A tyrosine on one strand of YceI, a polyisoprenoid-binding protein from Streptomycetaceae, offered its ring to the 77-residue minibinder examined here. Around it lay a patch of β-sheet in which nonpolar and charged side chains were mixed.

The target sequence was: MLRSRKQDTVPSAQPYEGVTGVYVLDPVNSMVGFSVRHAMVSNVRGEFGTFEGLLKLDGAHPSRSEAYLSVQTGSLDTGVQGRDAHLTGPDFFDSSTFPLMTFRSAAVVPAEDGTFRLAGHLRIKDIELPIGIDVEFGGARRDAYGQHRIGFEGTTTLQRSDRGLTWNSTLTTGGVLISDKVTLILDISAVQPDSAAAA

The starting binder was: MTLEELFKSMIKQGEEKGNEELVELVKKAYAEAEKSTSPEDELEVLADFFFDLHDFEDEHPEEFEEVLKQIFKFLRQ

Predicted complex (target, then binder):
Amino acid sequence: MLRSRKQDTVPSAQPYEGVTGVYVLDPVNSMVGFSVRHAMVSNVRGEFGTFEGLLKLDGAHPSRSEAYLSVQTGSLDTGVQGRDAHLTGPDFFDSSTFPLMTFRSAAVVPAEDGTFRLAGHLRIKDIELPIGIDVEFGGARRDAYGQHRIGFEGTTTLQRSDRGLTWNSTLTTGGVLISDKVTLILDISAVQPDSAAAA
Amino acid sequence: MTLEELFKSMIKQGEEKGNEELVELVKKAYAEAEKSTSPEDELEVLADFFFDLHDFEDEHPEEFEEVLKQIFKFLRQ
Repeated sequence: MLRSRKQDTVPSAQPYEGVTGVYVLDPVNSMVGFSVRHAMVSNVRGEFGTFEGLLKLDGAHPSRSEAYLSVQTGSLDTGVQGRDAHLTGPDFFDSSTFPLMTFRSAAVVPAEDGTFRLAGHLRIKDIELPIGIDVEFGGARRDAYGQHRIGFEGTTTLQRSDRGLTWNSTLTTGGVLISDKVTLILDISAVQPDSAAAA
Repeated sequence: MTLEELFKSMIKQGEEKGNEELVELVKKAYAEAEKSTSPEDELEVLADFFFDLHDFEDEHPEEFEEVLKQIFKFLRQ
């Protein structure tokens, strides 16, 4: 007889409406990385090999959604063993003292182009500061195992000096070899835990 | 491992360490889980418990890290 209560509203105008639920990041199909400018001519890139994340998404009210990411700082990999050992040591991450870098969301602000800004707090070592992550929804589908899967791409920037990550004295004397600005890059795939096969 | 078993384990660990704040948070979550009638409801209870822990992270960072490990191990089983 009568159809859905939102017939004068196109459901596709809210592409997130069918994604309400709890999702766990799939580390095999996700990447948590960074890029920093070296000597103003090249980029040094790296990634973290071990991380966990949880999303509680409200597709009807995206502003009620919550996100958490924890990253094992000791899993840092820039492709250069000596550099990685230094970056996880006392002069930078100090991973034995501060094993986790964590992000916890506080607000979700939709943008007109189908992207949104994920505002929250990023803790690195003992310093927690606000940060915004520009996020693009990558879609939702059932995967080959029948689980609901979603994707996100995220980027943001931070200044290392704000967070006590001041290692230039170990690379150069008296100058800035590596930029203070760091770009964080997130390529996230997450799945709803299969309640029937929560293994 | 069931969600009930996970919460019972956390309560026991918190009682052994004298962490009354954790024990009270877990007991609240456990009571909500007992009201759940579907796996989706249980998962939402666990997620709400997880996101309620943020104040706990500041006060008890080592215990928060252990709880975080337990939750994600449960979620990936």

All structures and effects on binding described here came from computation, with no experimental measurement behind them.

The binder met the sheet with its third and fourth helices. Its Phe50, Phe51, Leu68 and Phe72 gathered around the target's Tyr68 and Leu54, while acidic side chains reached the target's Lys56, Arg104 and Arg123. Each candidate was made from the incumbent, the best design up to that point, and compared with it.

The swap F50Y, in helix 3, was expected to weaken binding greatly. Like the phenylalanine, the tyrosine lay against the target's Leu54 and Tyr68, but the binder shifted, and its Phe51 lost contact with the target's Leu54, Glu66 and Ala67. The added hydroxyl was probably hard to accommodate in these nonpolar surroundings. The starting design remained the incumbent.

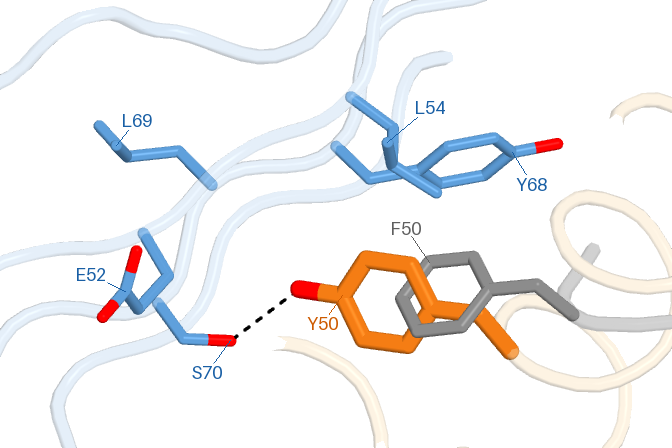
F50Y near target Leu54 and Tyr68, with the old side chain in gray, the new one in orange and target residues in blue. These views use one predicted model apiece and draw its polar contacts as dashes; the text follows the consensus of the predictions, so the two can differ.

E40Q, also in helix 3, rendered the binder neither more nor less potent in the prediction. The glutamate had only grazed Ser195 in a target loop, and the glutamine made no lasting contact. The charge at this peripheral position seemed to matter little, and the swap was not kept.

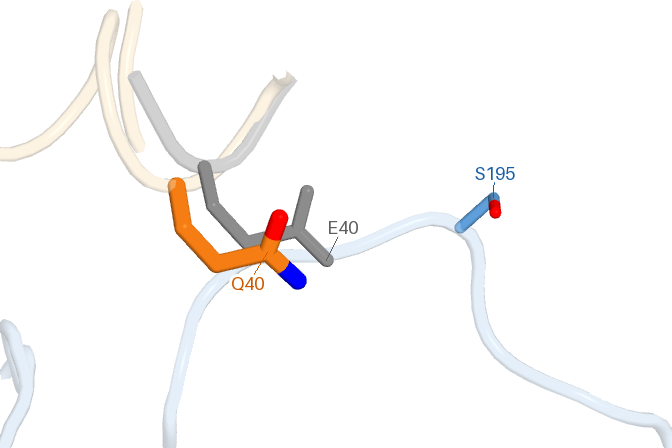
E40Q beside target Ser195.

L68K, in helix 4, amounted to a predicted upgrade to binding. The leucine had simply rested on the target's Tyr68. The lysine preserved that packing while adding a salt bridge to the target's Glu52 and hydrogen bonds to its Tyr68 and Ser70. Lysine can lay its hydrocarbon stem along a ring and still deliver a charge to polar groups beyond, which plausibly outweighed the packing lost by the binder's Phe64 and Phe72. This candidate became the incumbent.

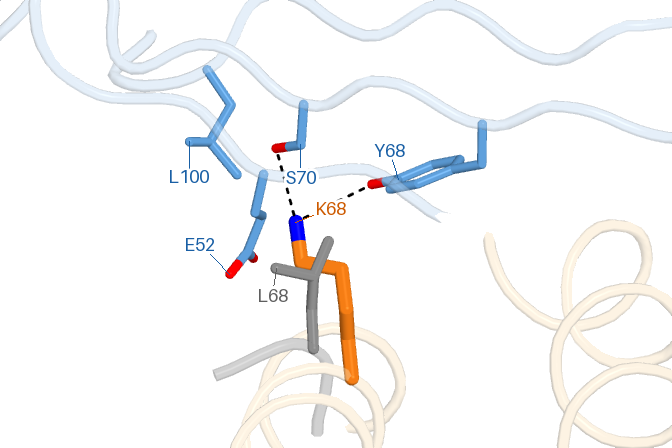
L68K among target Glu52, Tyr68, Ser70 and Leu100.

R76H, near the end of helix 4, was expected to leave binding much as it was. The arginine's salt bridge to the target's Glu52 gave way to histidine packing against the target's Val24. With the binder's Lys68 now also paired with Glu52, the arginine may have been dispensable, but the swap offered no advantage and was set aside.

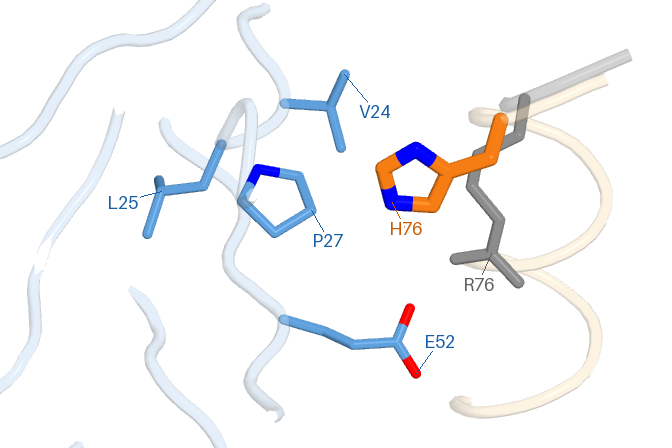
R76H with target Val24, Pro27 and Glu52.

D58E, in helix 3, made the modelled binder about as potent as the incumbent. The aspartate had formed a salt bridge with the target's Arg123 while sitting near the like charge of its Glu128; the longer glutamate settled against neither. An attraction and a repulsion may have been removed together. Asp58 was retained.

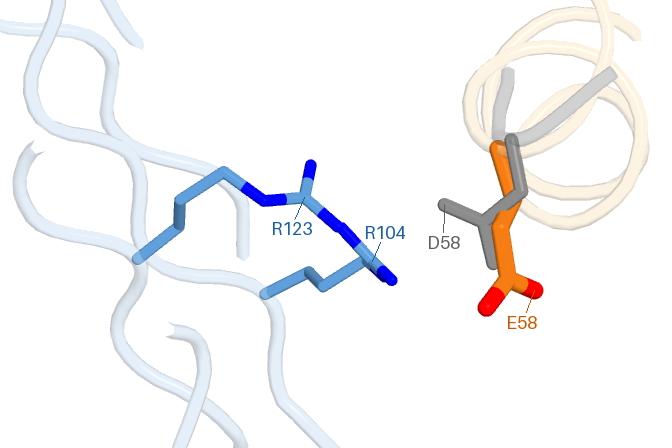
D58E near target Arg104 and Arg123.

The charge reversal E44K, in helix 3, was a neutral swap for predicted binding. The glutamate had leaned on the target's Lys56 and formed a salt bridge with it, whereas the lysine only brushed the target's Val22. Exposed ion pairs often contribute little because water competes for both partners, and this may have been such a case. The incumbent stood.

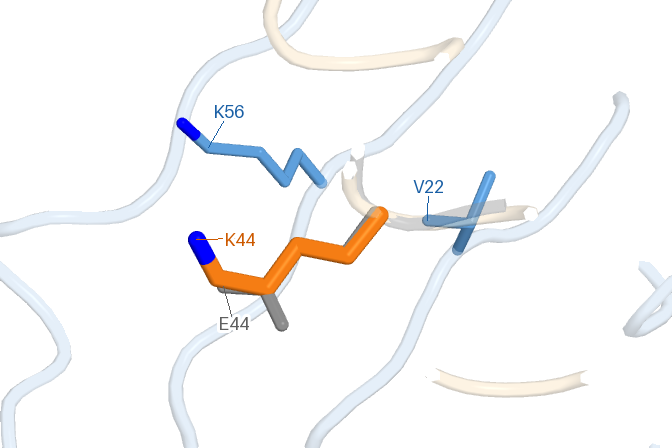
E44K beside target Val22 and Lys56.

E44D was likewise expected to have little effect on binding. Aspartate preserved the negative charge but, being shorter, made only glancing contact with the target's Val22 and Lys56. The salt bridge had thus been lost to side chains of either charge without evident cost. Glu44 stayed in place.

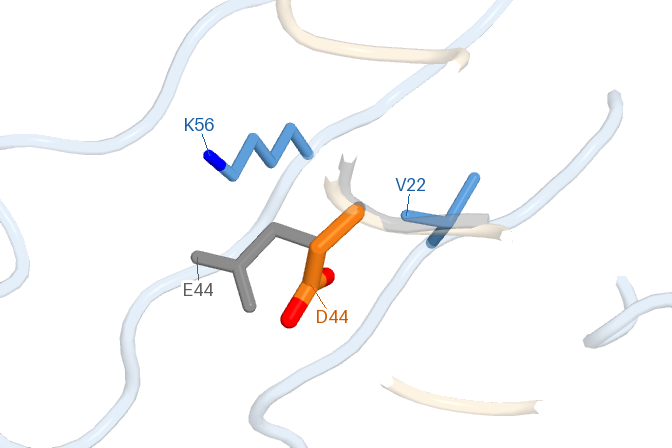
E44D beside target Val22 and Lys56.

D58N left the binder's computed potency essentially unchanged. The uncharged asparagine gave up the salt bridge to the target's Arg123 and found no steady partner. Nearby, the binder's Asp55 replaced its Glu57 in pairing with the target's Arg104, suggesting that the charged contacts along this edge were readily exchanged. The swap was not adopted.

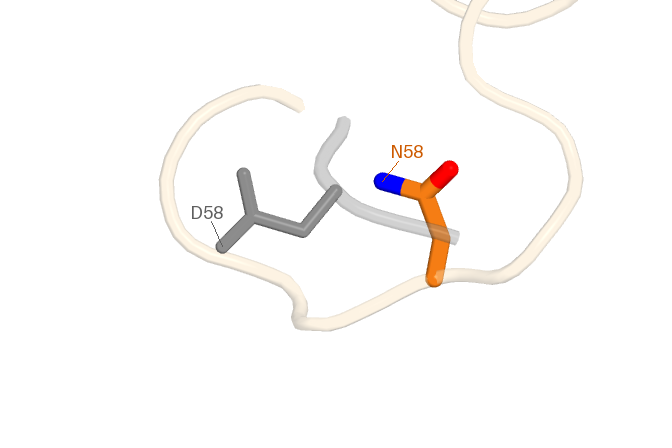
D58N, with the old binder laid onto the new pose and no target residue close enough to be drawn.

F72L, in helix 4, counted as neutral for predicted binding. Leucine covered the same target residues as the phenylalanine had: Glu52, Gly53, Leu54 and Tyr68. Although the binder's Lys68 lost its hydrogen bonds to the target's Tyr68 and Ser70, a sizeable nonpolar side chain apparently served here without being aromatic. The incumbent kept Phe72.

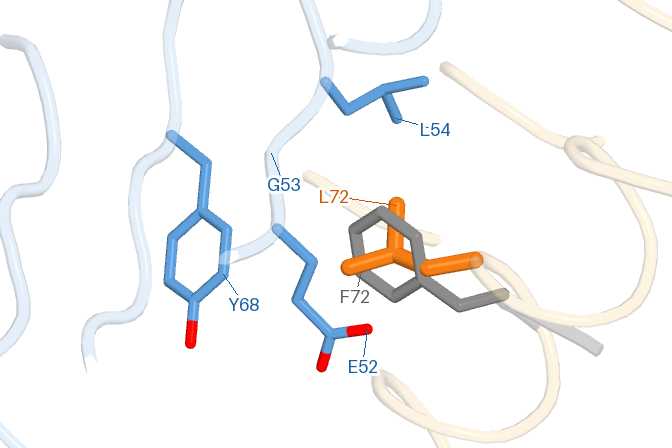
F72L against target Glu52, Gly53, Leu54 and Tyr68.

F50Y, now made in the presence of Lys68, was expected to weaken binding severely. The tyrosine again touched the target's Leu54 and Tyr68, but the binder's Lys68 lost both its packing and its hydrogen bond to Tyr68. A similar penalty in both backgrounds pointed to the hydroxyl itself, which is costly to shield from water without a partner. The candidate was discarded.

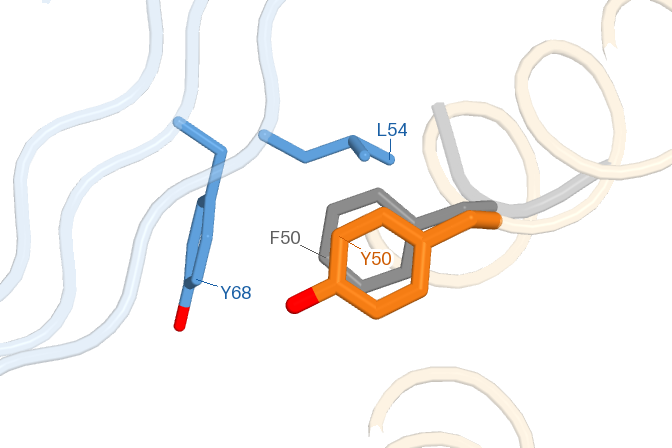
F50Y against target Leu54 and Tyr68.

F51N, at the next position in helix 3, rendered the binder far less potent in the model. The phenylalanine had spread across the target's Leu54, Lys56, Glu66, Ala67 and Tyr68. Asparagine offered only a hydrogen bond to Glu66, which seemed poor compensation for the loss of such broad packing. The swap was rejected.

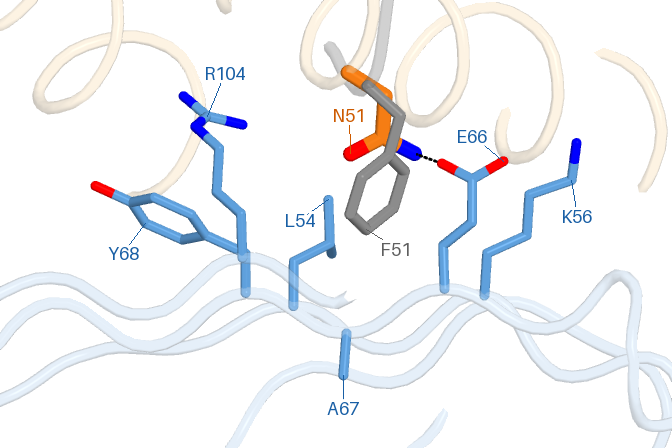
F51N with target Leu54, Lys56, Glu66, Ala67 and Tyr68.

F51A represented a large downgrade to predicted binding. Of the surface once covered by the ring, alanine scarcely reached even the target's Glu66. Since a small nonpolar residue fared as poorly as a polar one, the likeliest cause in both cases was the missing bulk of the phenylalanine, which was retained.

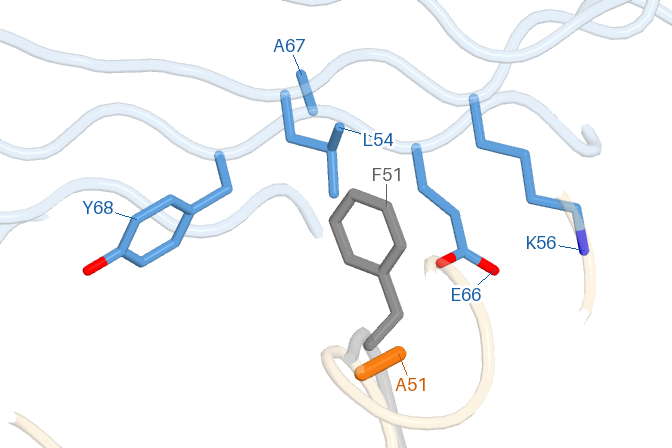
F51A with target Leu54, Lys56, Glu66, Ala67 and Tyr68.

S9K, in helix 1, was expected to leave binding about the same. Neither serine nor lysine made steady contact with the target, so the added charge had no evident partner there. A hydrogen bond involving the backbone, between the binder's His54 and the target's Arg104, disappeared without apparent consequence. The incumbent was unchanged.

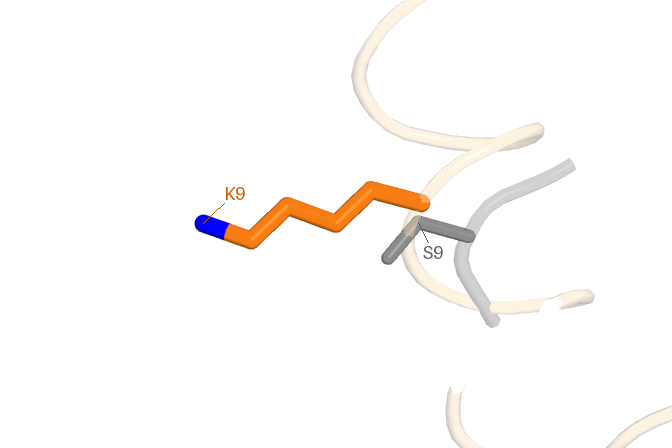
S9K, with no target residue close enough to be drawn.

F72H, in helix 4, made the binder less potent by the calculation. Histidine stayed against the target's Glu52 and Gly53 and formed a hydrogen bond to the Gly53 backbone, but it no longer packed with the target's Leu54 and Tyr68. Leucine had preserved those contacts and been tolerated, so nonpolar coverage appeared to be worth more here than a hydrogen bond. The swap was dropped.

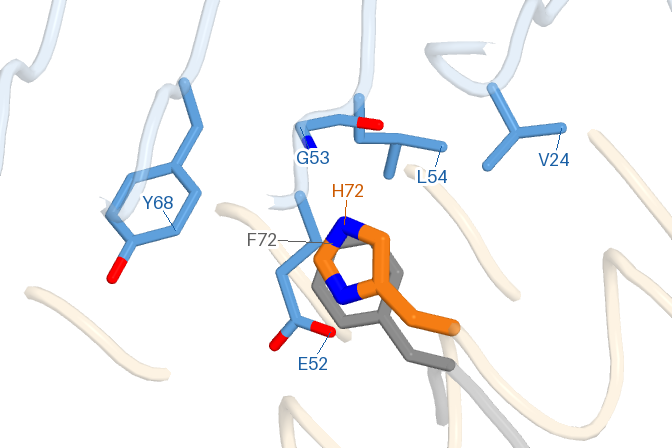
F72H with target Glu52, Gly53, Leu54 and Tyr68.

F50H, in helix 3, was a predicted downgrade, though a milder one than tyrosine at this position. The imidazole still lay against the target's Leu54 and Tyr68, while the binder's Lys68 lost its packing on Tyr68. Position 50 had kept its partners, so its contacts alone did not explain the decline; the polarity of the ring was a plausible cause. Phe50 remained.

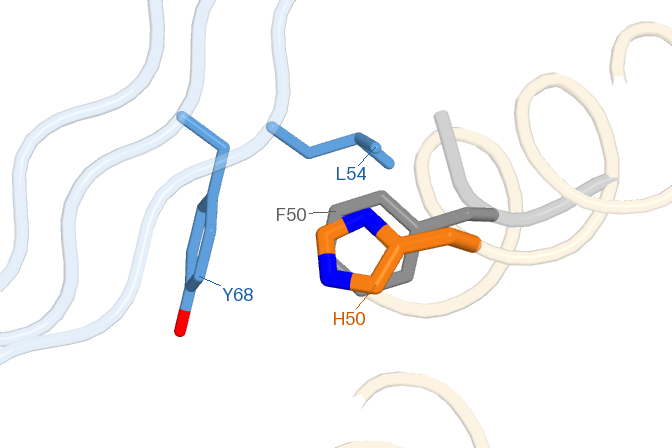
F50H against target Leu54 and Tyr68.

F50K was expected to weaken binding drastically. No reliable arrangement of the complex emerged, so the lysine's contacts could not be described. A charge in place of a ring that had rested on the target's Leu54 and Tyr68 would presumably be unfavorable, in keeping with the other polar swaps here. The candidate was rejected.

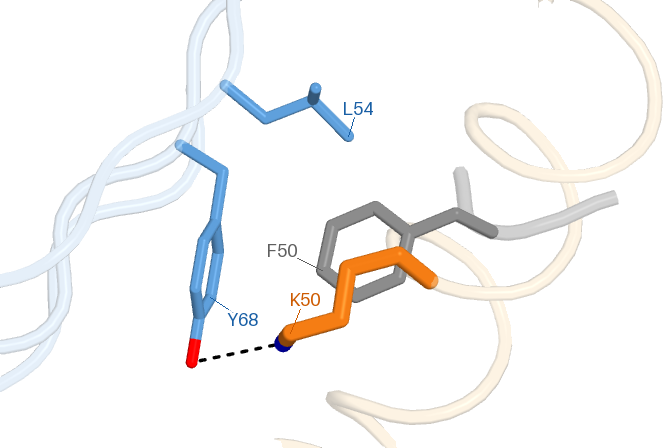
F50K with target Leu54 and Tyr68.

E65R, in helix 4, rendered the modelled binder no more and no less potent. The glutamate had only skimmed the target's Leu100, and the arginine packed against it, while the binder's Lys68 lost its hydrogen bond to the target's Ser70. The position seemed indifferent to the sign of its charge, and the swap was not carried forward.

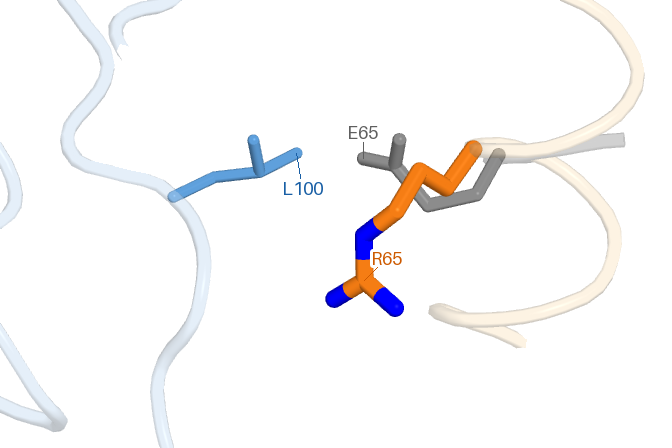
E65R beside target Leu100.

H54L, in helix 3, constituted an upgrade to predicted binding. The histidine had packed against the target's Arg104 and shared a backbone hydrogen bond with it. Leucine lost that bond but kept the packing and also reached the target's Tyr68, while the binder's Asp55 took over from its Glu57 in pairing with Arg104. That exchange had also occurred in the neutral D58N candidate, so the gain more probably came from extending the nonpolar cover over the tyrosine. This candidate became the incumbent.

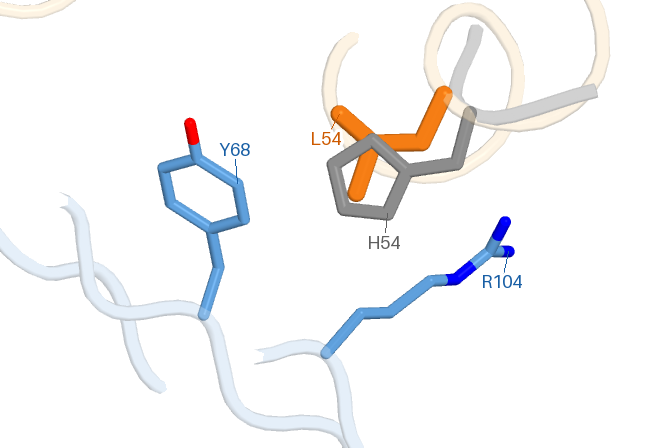
H54L with target Tyr68 and Arg104.

The best design overall was therefore H54L+L68K, which was predicted to bind better than the starting design and had a confidently modelled interface. In that model the binder's Lys68 retained its hydrogen bond to the target's Tyr68, although its contacts with Glu52 and Ser70 were no longer seen, leaving the precise source of its benefit uncertain.

Its sequence was: MTLEELFKSMIKQGEEKGNEELVELVKKAYAEAEKSTSPEDELEVLADFFFDLLDFEDEHPEEFEEVKKQIFKFLRQ

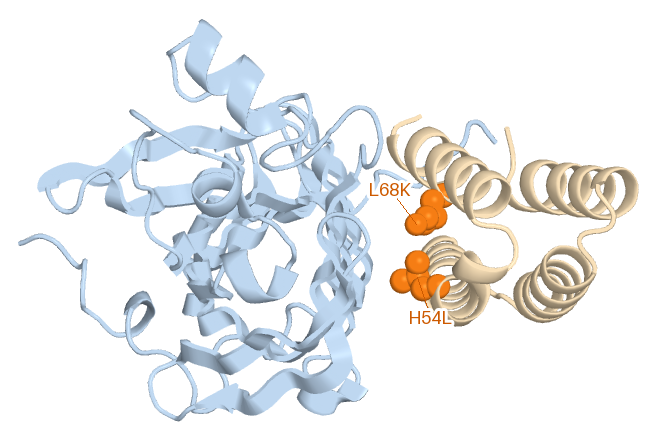
The final complex, with the target in pale blue, the binder in pale orange and the side chains changed by H54L+L68K as orange spheres.

Taken together, the predictions favored a binder that covered the target's Tyr68 and Leu54 with large nonpolar side chains. Binder positions 50 and 51 appeared to carry the interface, and phenylalanine was preferred over every alternative tried at each. Position 72 accepted phenylalanine or leucine. At position 54, between the target's Tyr68 and Arg104, leucine was favored over histidine, and at position 68, where the tyrosine bordered polar target residues, lysine was favored over leucine. Swaps at binder positions 9, 40, 44, 58, 65 and 76 made little computed difference, even when they broke salt bridges. What the predictions counseled against was polarity or charge at position 50, even a single hydroxyl, a smaller side chain at position 51, and the exchange of nonpolar packing for a hydrogen bond at position 51 or 72.